# Fitting a nanobody to the helical face of a hemerythrin family protein

A helical surface that mixes hydrophobic and charged side chains poses a double problem: a binder must cover the nonpolar patches while leaving polar groups with partners or access to water. The target here, a hemerythrin family protein from Comamonadaceae, presented such a face, with methionine, alanine and aromatic rings lying among arginine, threonine and aspartate.

Target sequence: MNIEWKDSYLVGDGRIDSQHRHLFKLADLVVNAPDQNEFRLAAMQLYGYMRTHFADEEILMRTSNYPAYHEHQQLHNELLTRFNAISHSFAQGVWNKDEILAFMTTWLLEHIGQEDAKIAAYIRQQSP

Starting nanobody: QVQLQESGGGLVQAGGSLRLSCAASGNTSDIYNSGWYRQAPGKEREFVASIFLEWFTNYADSVKGRFTISRDNAKNTVYLQMNSLKPEDTAVYYCAVIVAGGGYYGLEYQYWGQGTQVTVSS

Modelled complex:
Amino acid sequence: MNIEWKDSYLVGDGRIDSQHRHLFKLADLVVNAPDQNEFRLAAMQLYGYMRTHFADEEILMRTSNYPAYHEHQQLHNELLTRFNAISHSFAQGVWNKDEILAFMTTWLLEHIGQEDAKIAAYIRQQSP
Amino acid sequence: QVQLQESGGGLVQAGGSLRLSCAASGNTSDIYNSGWYRQAPGKEREFVASIFLEWFTNYADSVKGRFTISRDNAKNTVYLQMNSLKPEDTAVYYCAVIVAGGGYYGLEYQYWGQGTQVTVSS
Repeated sequence: MNIEWKDSYLVGDGRIDSQHRHLFKLADLVVNAPDQNEFRLAAMQLYGYMRTHFADEEILMRTSNYPAYHEHQQLHNELLTRFNAISHSFAQGVWNKDEILAFMTTWLLEHIGQEDAKIAAYIRQQSP
Repeated sequence: QVQLQESGGGLVQAGGSLRLSCAASGNTSDIYNSGWYRQAPGKEREFVASIFLEWFTNYADSVKGRFTISRDNAKNTVYLQMNSLKPEDTAVYYCAVIVAGGGYYGLEYQYWGQGTQVTVSS
């Protein structure tokens, strides 16, 4: 099963949309990793990218006075905590690809498609 | 910013053991990958071991089974336990880290220590 980018995920900001496209590519690498070594490589790439992307979004939310900043930041922390837990279980030999796929499709897509879109919409309303 | 200080190097007989330490200071909470590299005289710097978060380790084939990387989050310190040392392990050993944030999206090590000499005599 593949994680595919869809144009319905576009939030209307070129930089954010480019980062979201790359996150989908990295998530697909994690889900389709054939063994523990390839999972480690893909997971490291996704984790680093995701943390830096979240840090960039948090700066954007603060500088734009986004009203739901703290709620959105908590979503970022929850995603990172869940990813770390899955990574830890896999490193201990408890590898469940269905769980990894469910995490990637549910949490990442909901975050990108719904929560990040709210930030972009708010910023557009503040600029004519 | 992160500053790294290696220690634990020295002279050892072949077959012996050493434990290297890499103490991190500064904005250490942003570190998500730590590694050890080495450089022998006249050779290029080469990968030895890495640890992603606290769980995923990776080793160069030449050290697998003999070296163990580990991390102590309470001390912000990464260790390299080196057993069954050989003369070809002689090198300056460097620790390095990858951090998240600051607009950096790459996988290159951004911060490096000054190095510690390991010499293995036959």

All structures were computed, and every effect on binding was judged from a model's assessment of the predicted interface rather than measured. Residues are numbered sequentially along each chain, not by an antibody scheme.

The starting nanobody used all three binding loops. In CDR1, Asp30, Tyr32 and Asn33 faced the target between Met44 and Arg51. In CDR2, Phe52, Leu53, Trp55 and Phe56 covered a largely nonpolar patch, with Asn58 against target Arg40. CDR3 lay across the region around target Thr52. Each candidate was made by mutating the running best, initially this nanobody, and was compared with it.

## Candidate 1: G101R

With G101R, the modelled interface deteriorated. Gly101 in CDR3 had made a backbone hydrogen bond to target Thr52, whereas the mutant could not be placed reliably. A long, charged side chain probably fitted poorly where the loop ran so close to the helix.

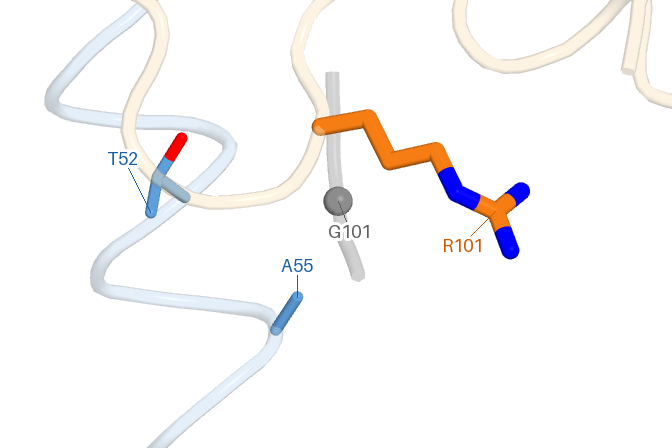
G101R near target Thr52 and Ala55, with the old side chain in gray, the new one in orange and target residues in blue. Throughout, dashed lines are the polar contacts of just the one model drawn; the description keeps to bonds found in a majority of the models.

## Candidate 2: N33R and G103H

N33R with G103H scored far below the running best. Binder Asn33 had rested on target Met44, while Gly103 had only grazed target Thr52 and Asp56. Both mutations added bulk and may have crowded the interface, but no dependable pose emerged and their effects could not be separated.

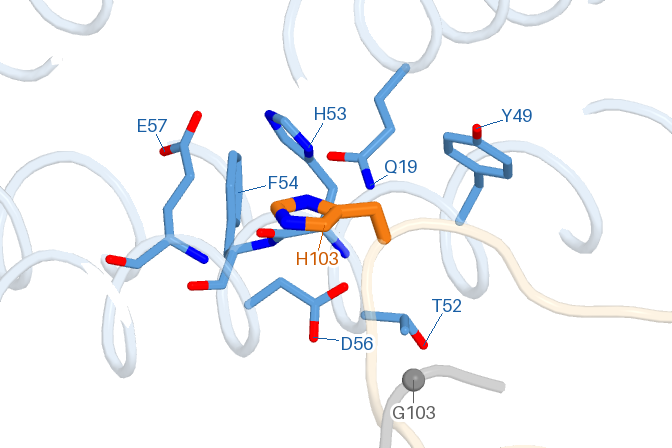
G103H, laid onto the earlier design's pose, near target Thr52, His53 and Asp56.

## Candidate 3: N58D and L107G

The combination of N58D and L107G was predicted to be severely damaging. Binder Asn58 had lain against target Arg40, and Leu107 against target Gln45. Although aspartate could in principle pair with arginine, the model found no convincing arrangement. Either the new charge or the loss of leucine's packing could have been responsible.

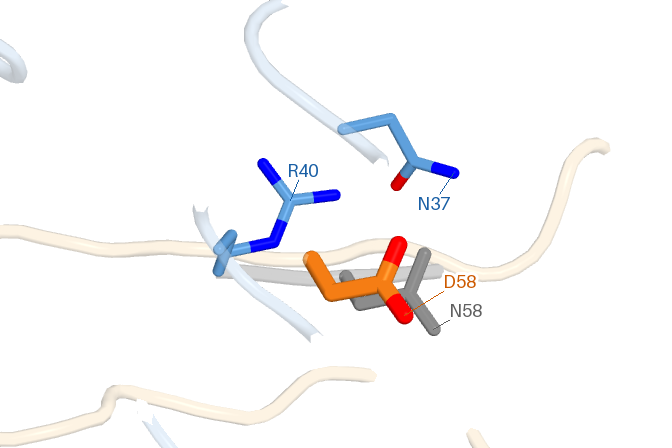
N58D beside target Asn37 and Arg40.

## Candidate 4: N33V and G101A

With N33V and G101A, the modelled interface improved. Binder Val33 kept the contact with target Met44, while Ala101 lost glycine's backbone hydrogen bond and merely brushed target Thr52. Nonpolar valine plausibly suited methionine better than an amide had, although neither mutation was tested alone. Both were carried into the new running best.

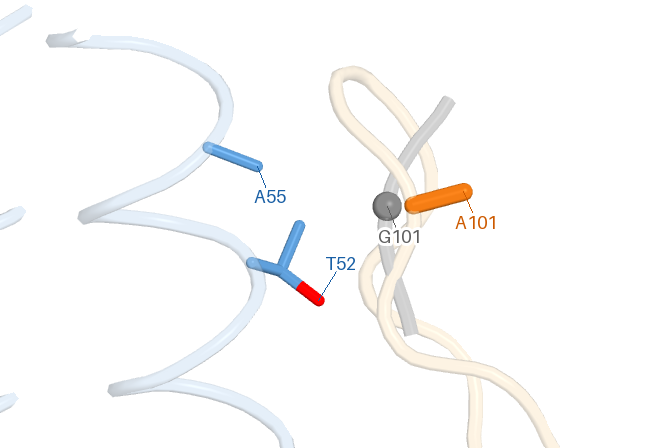
G101A beside target Thr52 and Ala55.

## Candidate 5: Y104S and Y105L

The Y104S and Y105L candidate underperformed in silico. Binder Tyr104 had hydrogen-bonded through the backbone to target Thr52, which serine scarcely reached. Binder Tyr105 had covered target Tyr49 and Thr52 and hydrogen-bonded to Gln19 and Asp56, but leucine kept only the Tyr49 contact. A new hydrogen bond from binder Trp55 to target Asn84 apparently did not compensate.

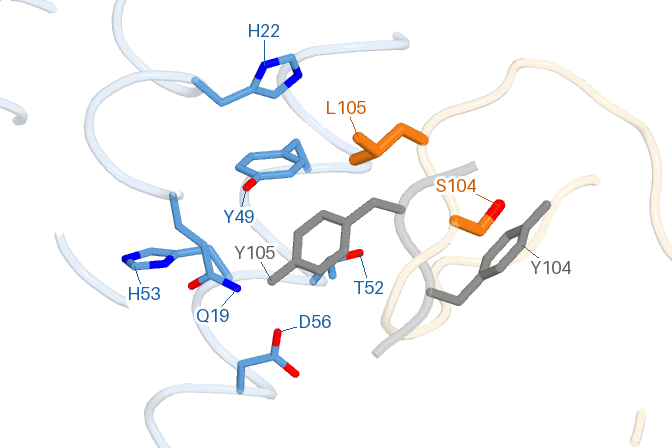
Y104S and Y105L among target Gln19, Tyr49, Thr52 and Asp56.

## Candidate 6: V33I and A100V

After V33I and A100V, the modelled interface deteriorated sharply. Binder Val33 had contacted target Met44, and Ala100 had sat against target Arg51. Both replacements were chemically conservative, yet the binding geometry became uncertain, suggesting that at least one position had little room for a larger branched side chain.

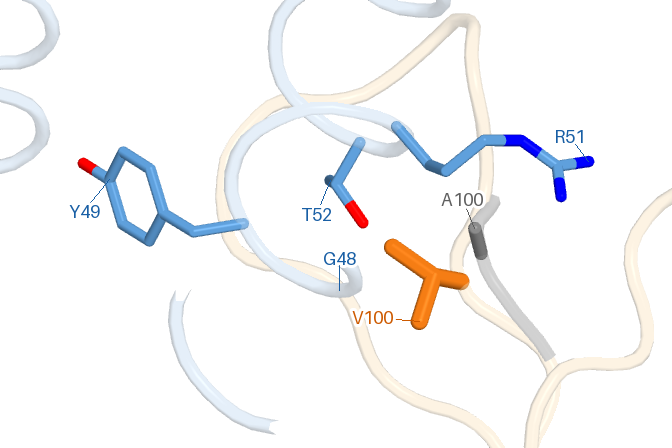
A100V, superimposed on the earlier design's pose, near target Gly48, Arg51 and Thr52.

## Candidate 7: D30A

D30A alone scored far below the running best. Asp30 in CDR1 had formed a salt bridge with target Arg51, and without its carboxylate the model could not settle on a pose. Because nothing else had changed, the result pointed to this charge pair as a likely anchor.

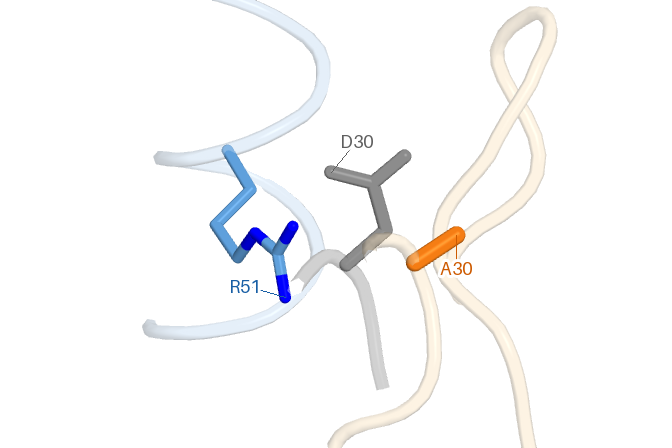
D30A opposite target Arg51.

## Candidate 8: W55N and G102A

W55N with G102A was predicted to be tolerated, scoring about level with the running best. Binder Trp55 had leaned on target His88 and Ala91, whereas asparagine hydrogen-bonded to His88. Binder Ala102 packed against target Ala55, which glycine had only skimmed. The mutations may have been individually neutral or may have offset each other, and neither was kept.

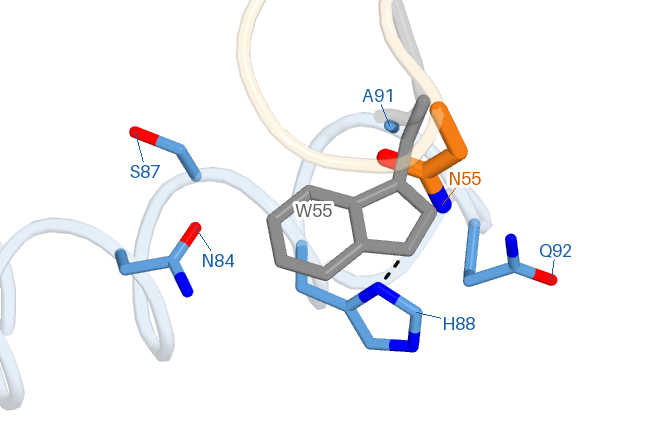
W55N near target Asn84, His88 and Ala91.

## Candidate 9: V33W and L53N

V33W and L53N together were predicted to be highly damaging. Binder Val33 and Leu53 had supplied nonpolar contacts to target Met44 and Tyr47, respectively, and the mutant had no trustworthy placement. Tryptophan may have been too large for the first site, or asparagine too polar for the second.

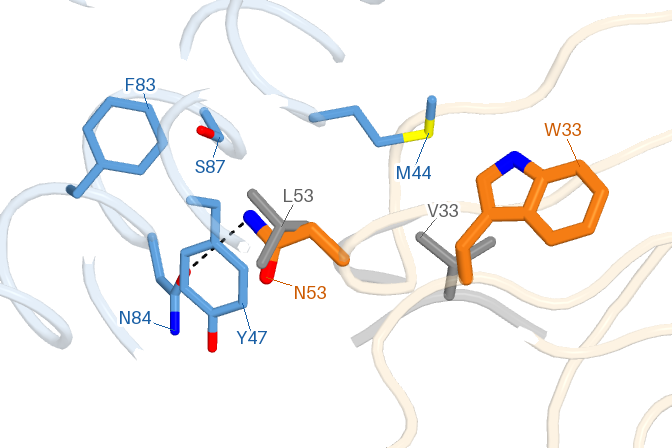
V33W and L53N near target Met44, Tyr47 and Asn84.

## Candidate 10: S29I and Y105L

S29I with Y105L scored below the running best. Binder Ser29 had made a backbone hydrogen bond to target Arg51, with which isoleucine had only marginal contact. Binder Leu105 settled against target Gly48, without tyrosine's hydrogen bonds to target Gln19 and Asp56. This second setback involving Y105L suggested that tyrosine's ring and hydroxyl were useful, though another mutation was present each time.

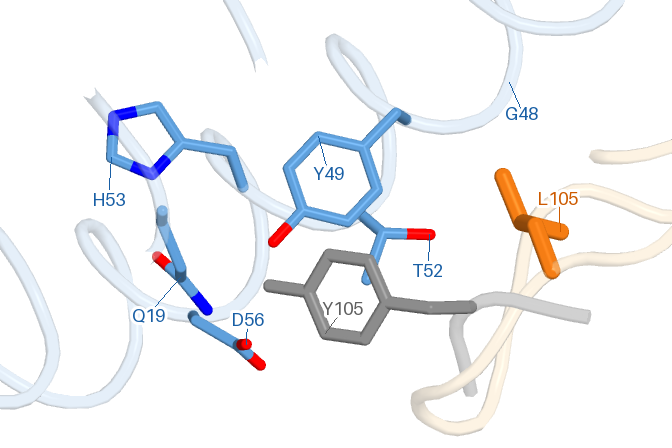
Y105L among target Gln19, Gly48, Tyr49 and Asp56.

## Candidate 11: N58L and Y105R

The pairing of N58L and Y105R greatly underperformed in silico. It replaced the binder's amide beside target Arg40 and its aromatic ring on target Tyr49 and Thr52. Arginine might have been expected to take over tyrosine's bond to target Asp56, but no credible complex emerged to support that idea.

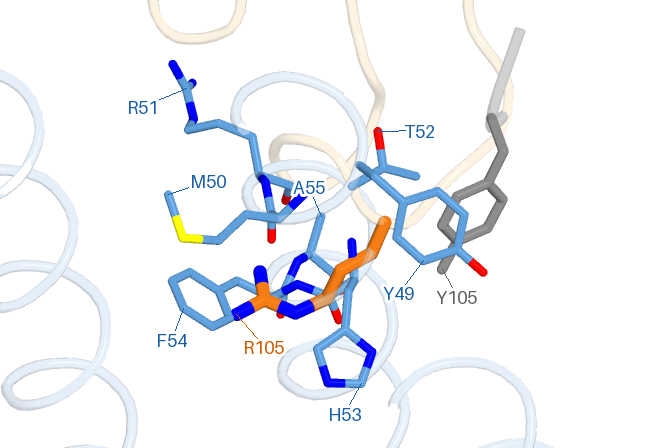
Y105R, laid onto the earlier design's pose, near target Tyr49, Thr52 and His53.

## Candidate 12: D30G and Y32E

With D30G and Y32E, the modelled interface deteriorated severely. The binder gave up both the carboxylate that paired with target Arg51 and the ring that covered target Tyr47 and Gly48, and its position became indeterminate. An acid two residues along evidently did not make up for these losses.

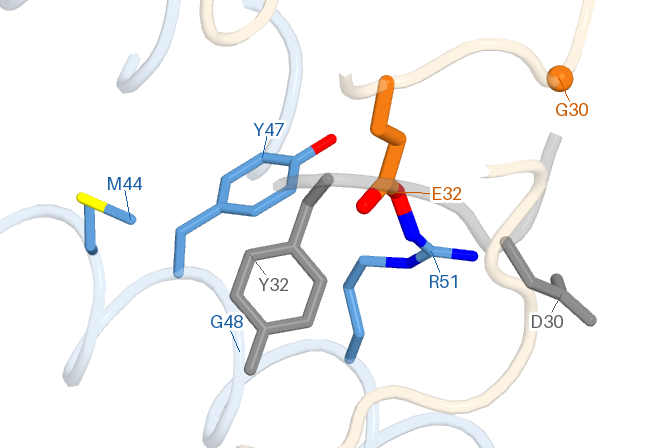
D30G and Y32E facing target Tyr47, Gly48 and Arg51.

## Candidate 13: N58E

N58E was predicted to be strongly damaging. Where binder Asn58 had simply rested against target Arg40, glutamate formed a salt bridge, and binder Ser50 gained a hydrogen bond to the same arginine. These contacts did not explain the result. Burying a carboxylate can cost more than a charge pair returns, but that remained conjecture here.

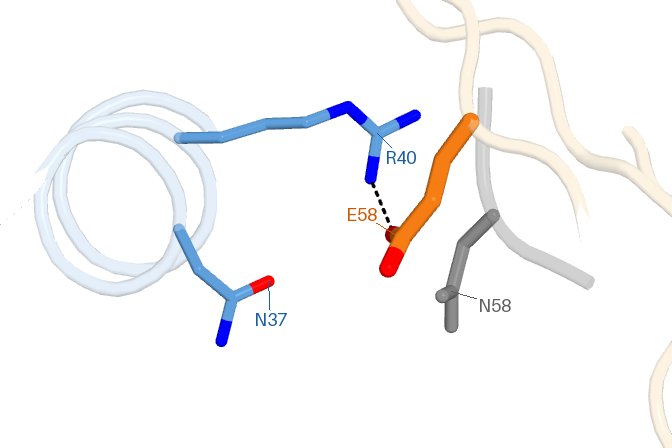
N58E beside target Asn37 and Arg40.

## Candidate 14: A101G and G102S

A101G with G102S outperformed the running best in silico. Restoring binder Gly101 recovered the backbone hydrogen bond to target Thr52. Binder Ser102 added a hydrogen bond to target Asp56, which glycine had hardly touched. A small hydroxyl suits a nearby carboxylate, although either mutation could have supplied the gain. Both joined Val33 in the new running best.

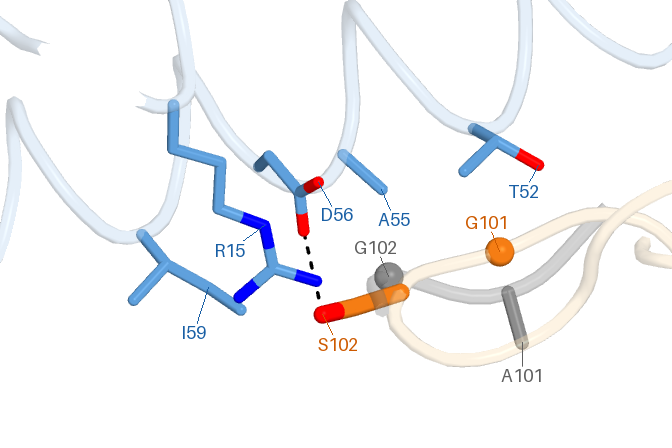
A101G and G102S near target Thr52, Ala55 and Asp56.

## Candidate 15: A100G and G101L

The A100G and G101L candidate scored far below the running best. It removed the binder's methyl group from beside target Arg51 and added bulk where the backbone had bonded to target Thr52. No reliable pose remained. As with G101R, the result suggested limited room at position 101, although A100G may have contributed.

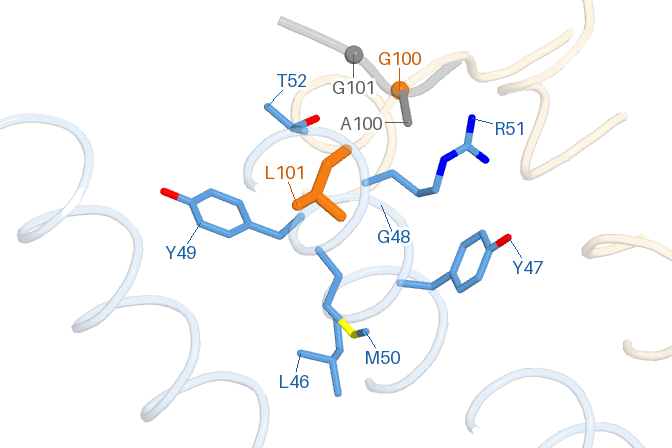
A100G and G101L, overlaid on the earlier design's pose, near target Gly48, Arg51 and Thr52.

## Candidate 16: Y32V and N58V

Y32V with N58V underperformed by a wide margin in silico. Binder Tyr32 had spanned target Tyr47 and Gly48, and Asn58 had met target Arg40, but the mutant's contacts could not be assigned with confidence. A helical glycine leaves a shallow hollow that a ring may fill better than valine, though the change at position 58 could equally have mattered.

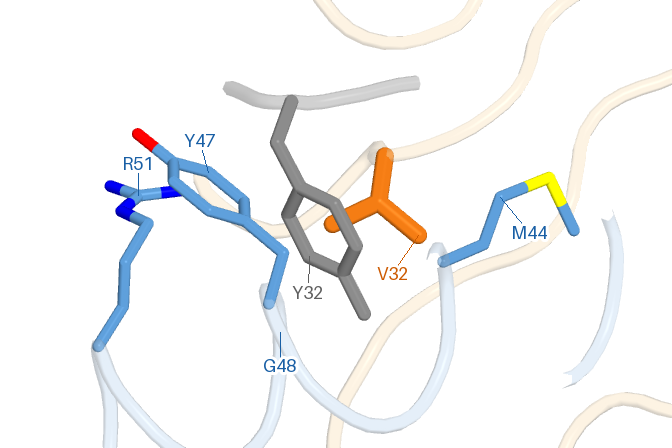
Y32V facing target Met44, Tyr47 and Gly48.

## Candidate 17: W55N and T57Y

With W55N and T57Y, the modelled interface deteriorated. Binder Trp55 had covered target Asn84, His88 and Ala91, while asparagine hydrogen-bonded to His88 and kept Ala91 but lost Asn84. Binder Thr57 had brushed target Arg40, and tyrosine found no consistent partner. The earlier tolerance of W55N cast suspicion on T57Y, but the background had also changed.

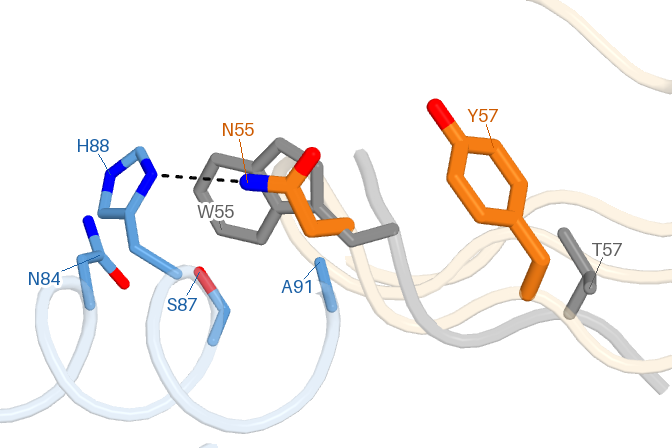
W55N and T57Y, shown with target Asn84, His88 and Ala91.

## Candidate 18: F56W

F56W was predicted to be advantageous. Binder Trp56 retained phenylalanine's contacts with target Phe39, Arg40, Ser87, Phe90 and Ala91 and added a backbone hydrogen bond to Arg40. Binder Ser50 also gained a hydrogen bond to that arginine. The larger indole probably filled this pocket more fully while offering a hydrogen-bond donor, and the mutation was kept.

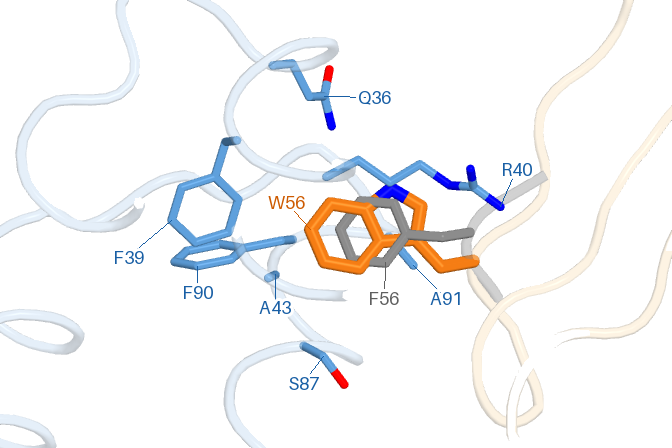
F56W among target Phe39, Arg40, Ser87, Phe90 and Ala91.

## What the predictions favored

Candidate 18 was the best design overall. It differed from the start by N33V, F56W and G102S, scored far above it and had a confidently predicted interface.

Final nanobody: QVQLQESGGGLVQAGGSLRLSCAASGNTSDIYVSGWYRQAPGKEREFVASIFLEWWTNYADSVKGRFTISRDNAKNTVYLQMNSLKPEDTAVYYCAVIVAGSGYYGLEYQYWGQGTQVTVSS

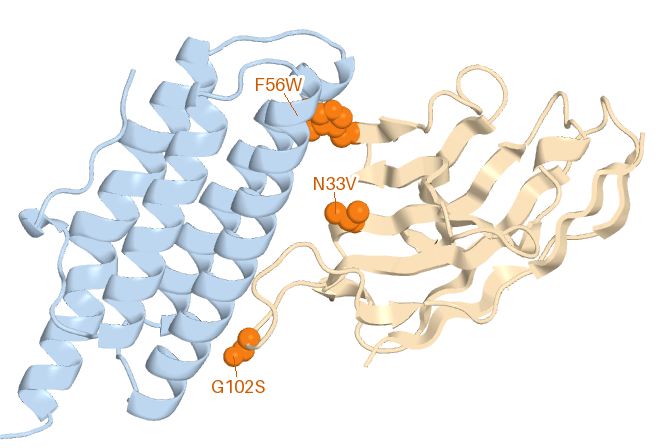
The final complex, with the target in pale blue, the binder in pale orange and the side chains that differ from the start as orange spheres.

In CDR1, the predictions favored an acid at position 30, where aspartate paired with target Arg51. The best design also kept an aromatic ring at position 32 over target Tyr47 and Gly48, and a compact nonpolar valine at position 33 against target Met44.

In CDR2, they favored a large aromatic at position 56, with tryptophan preferred to phenylalanine. Binder Phe52 and Leu53 supplied hydrophobic packing around target Tyr47. Position 55 appeared more permissive, whereas every candidate that replaced binder Asn58 scored far lower.

In CDR3, they favored small residues close to the helix: Ala100 against target Arg51, Gly101 bonded to target Thr52, and Ser102 bonded to target Asp56. Binder Tyr104 added a backbone hydrogen bond, Tyr105 combined ring packing with hydrogen bonding, and Leu107 covered target Leu41, Met44 and Gln45.

The clearest changes to avoid, each tested alone, were removing the binder's carboxylate at position 30, placing arginine at 101 and placing glutamate at 58, despite the salt bridge it formed. Paired mutations argued less directly against residues larger than valine at position 33 and against giving up the tyrosines at 32 and 105.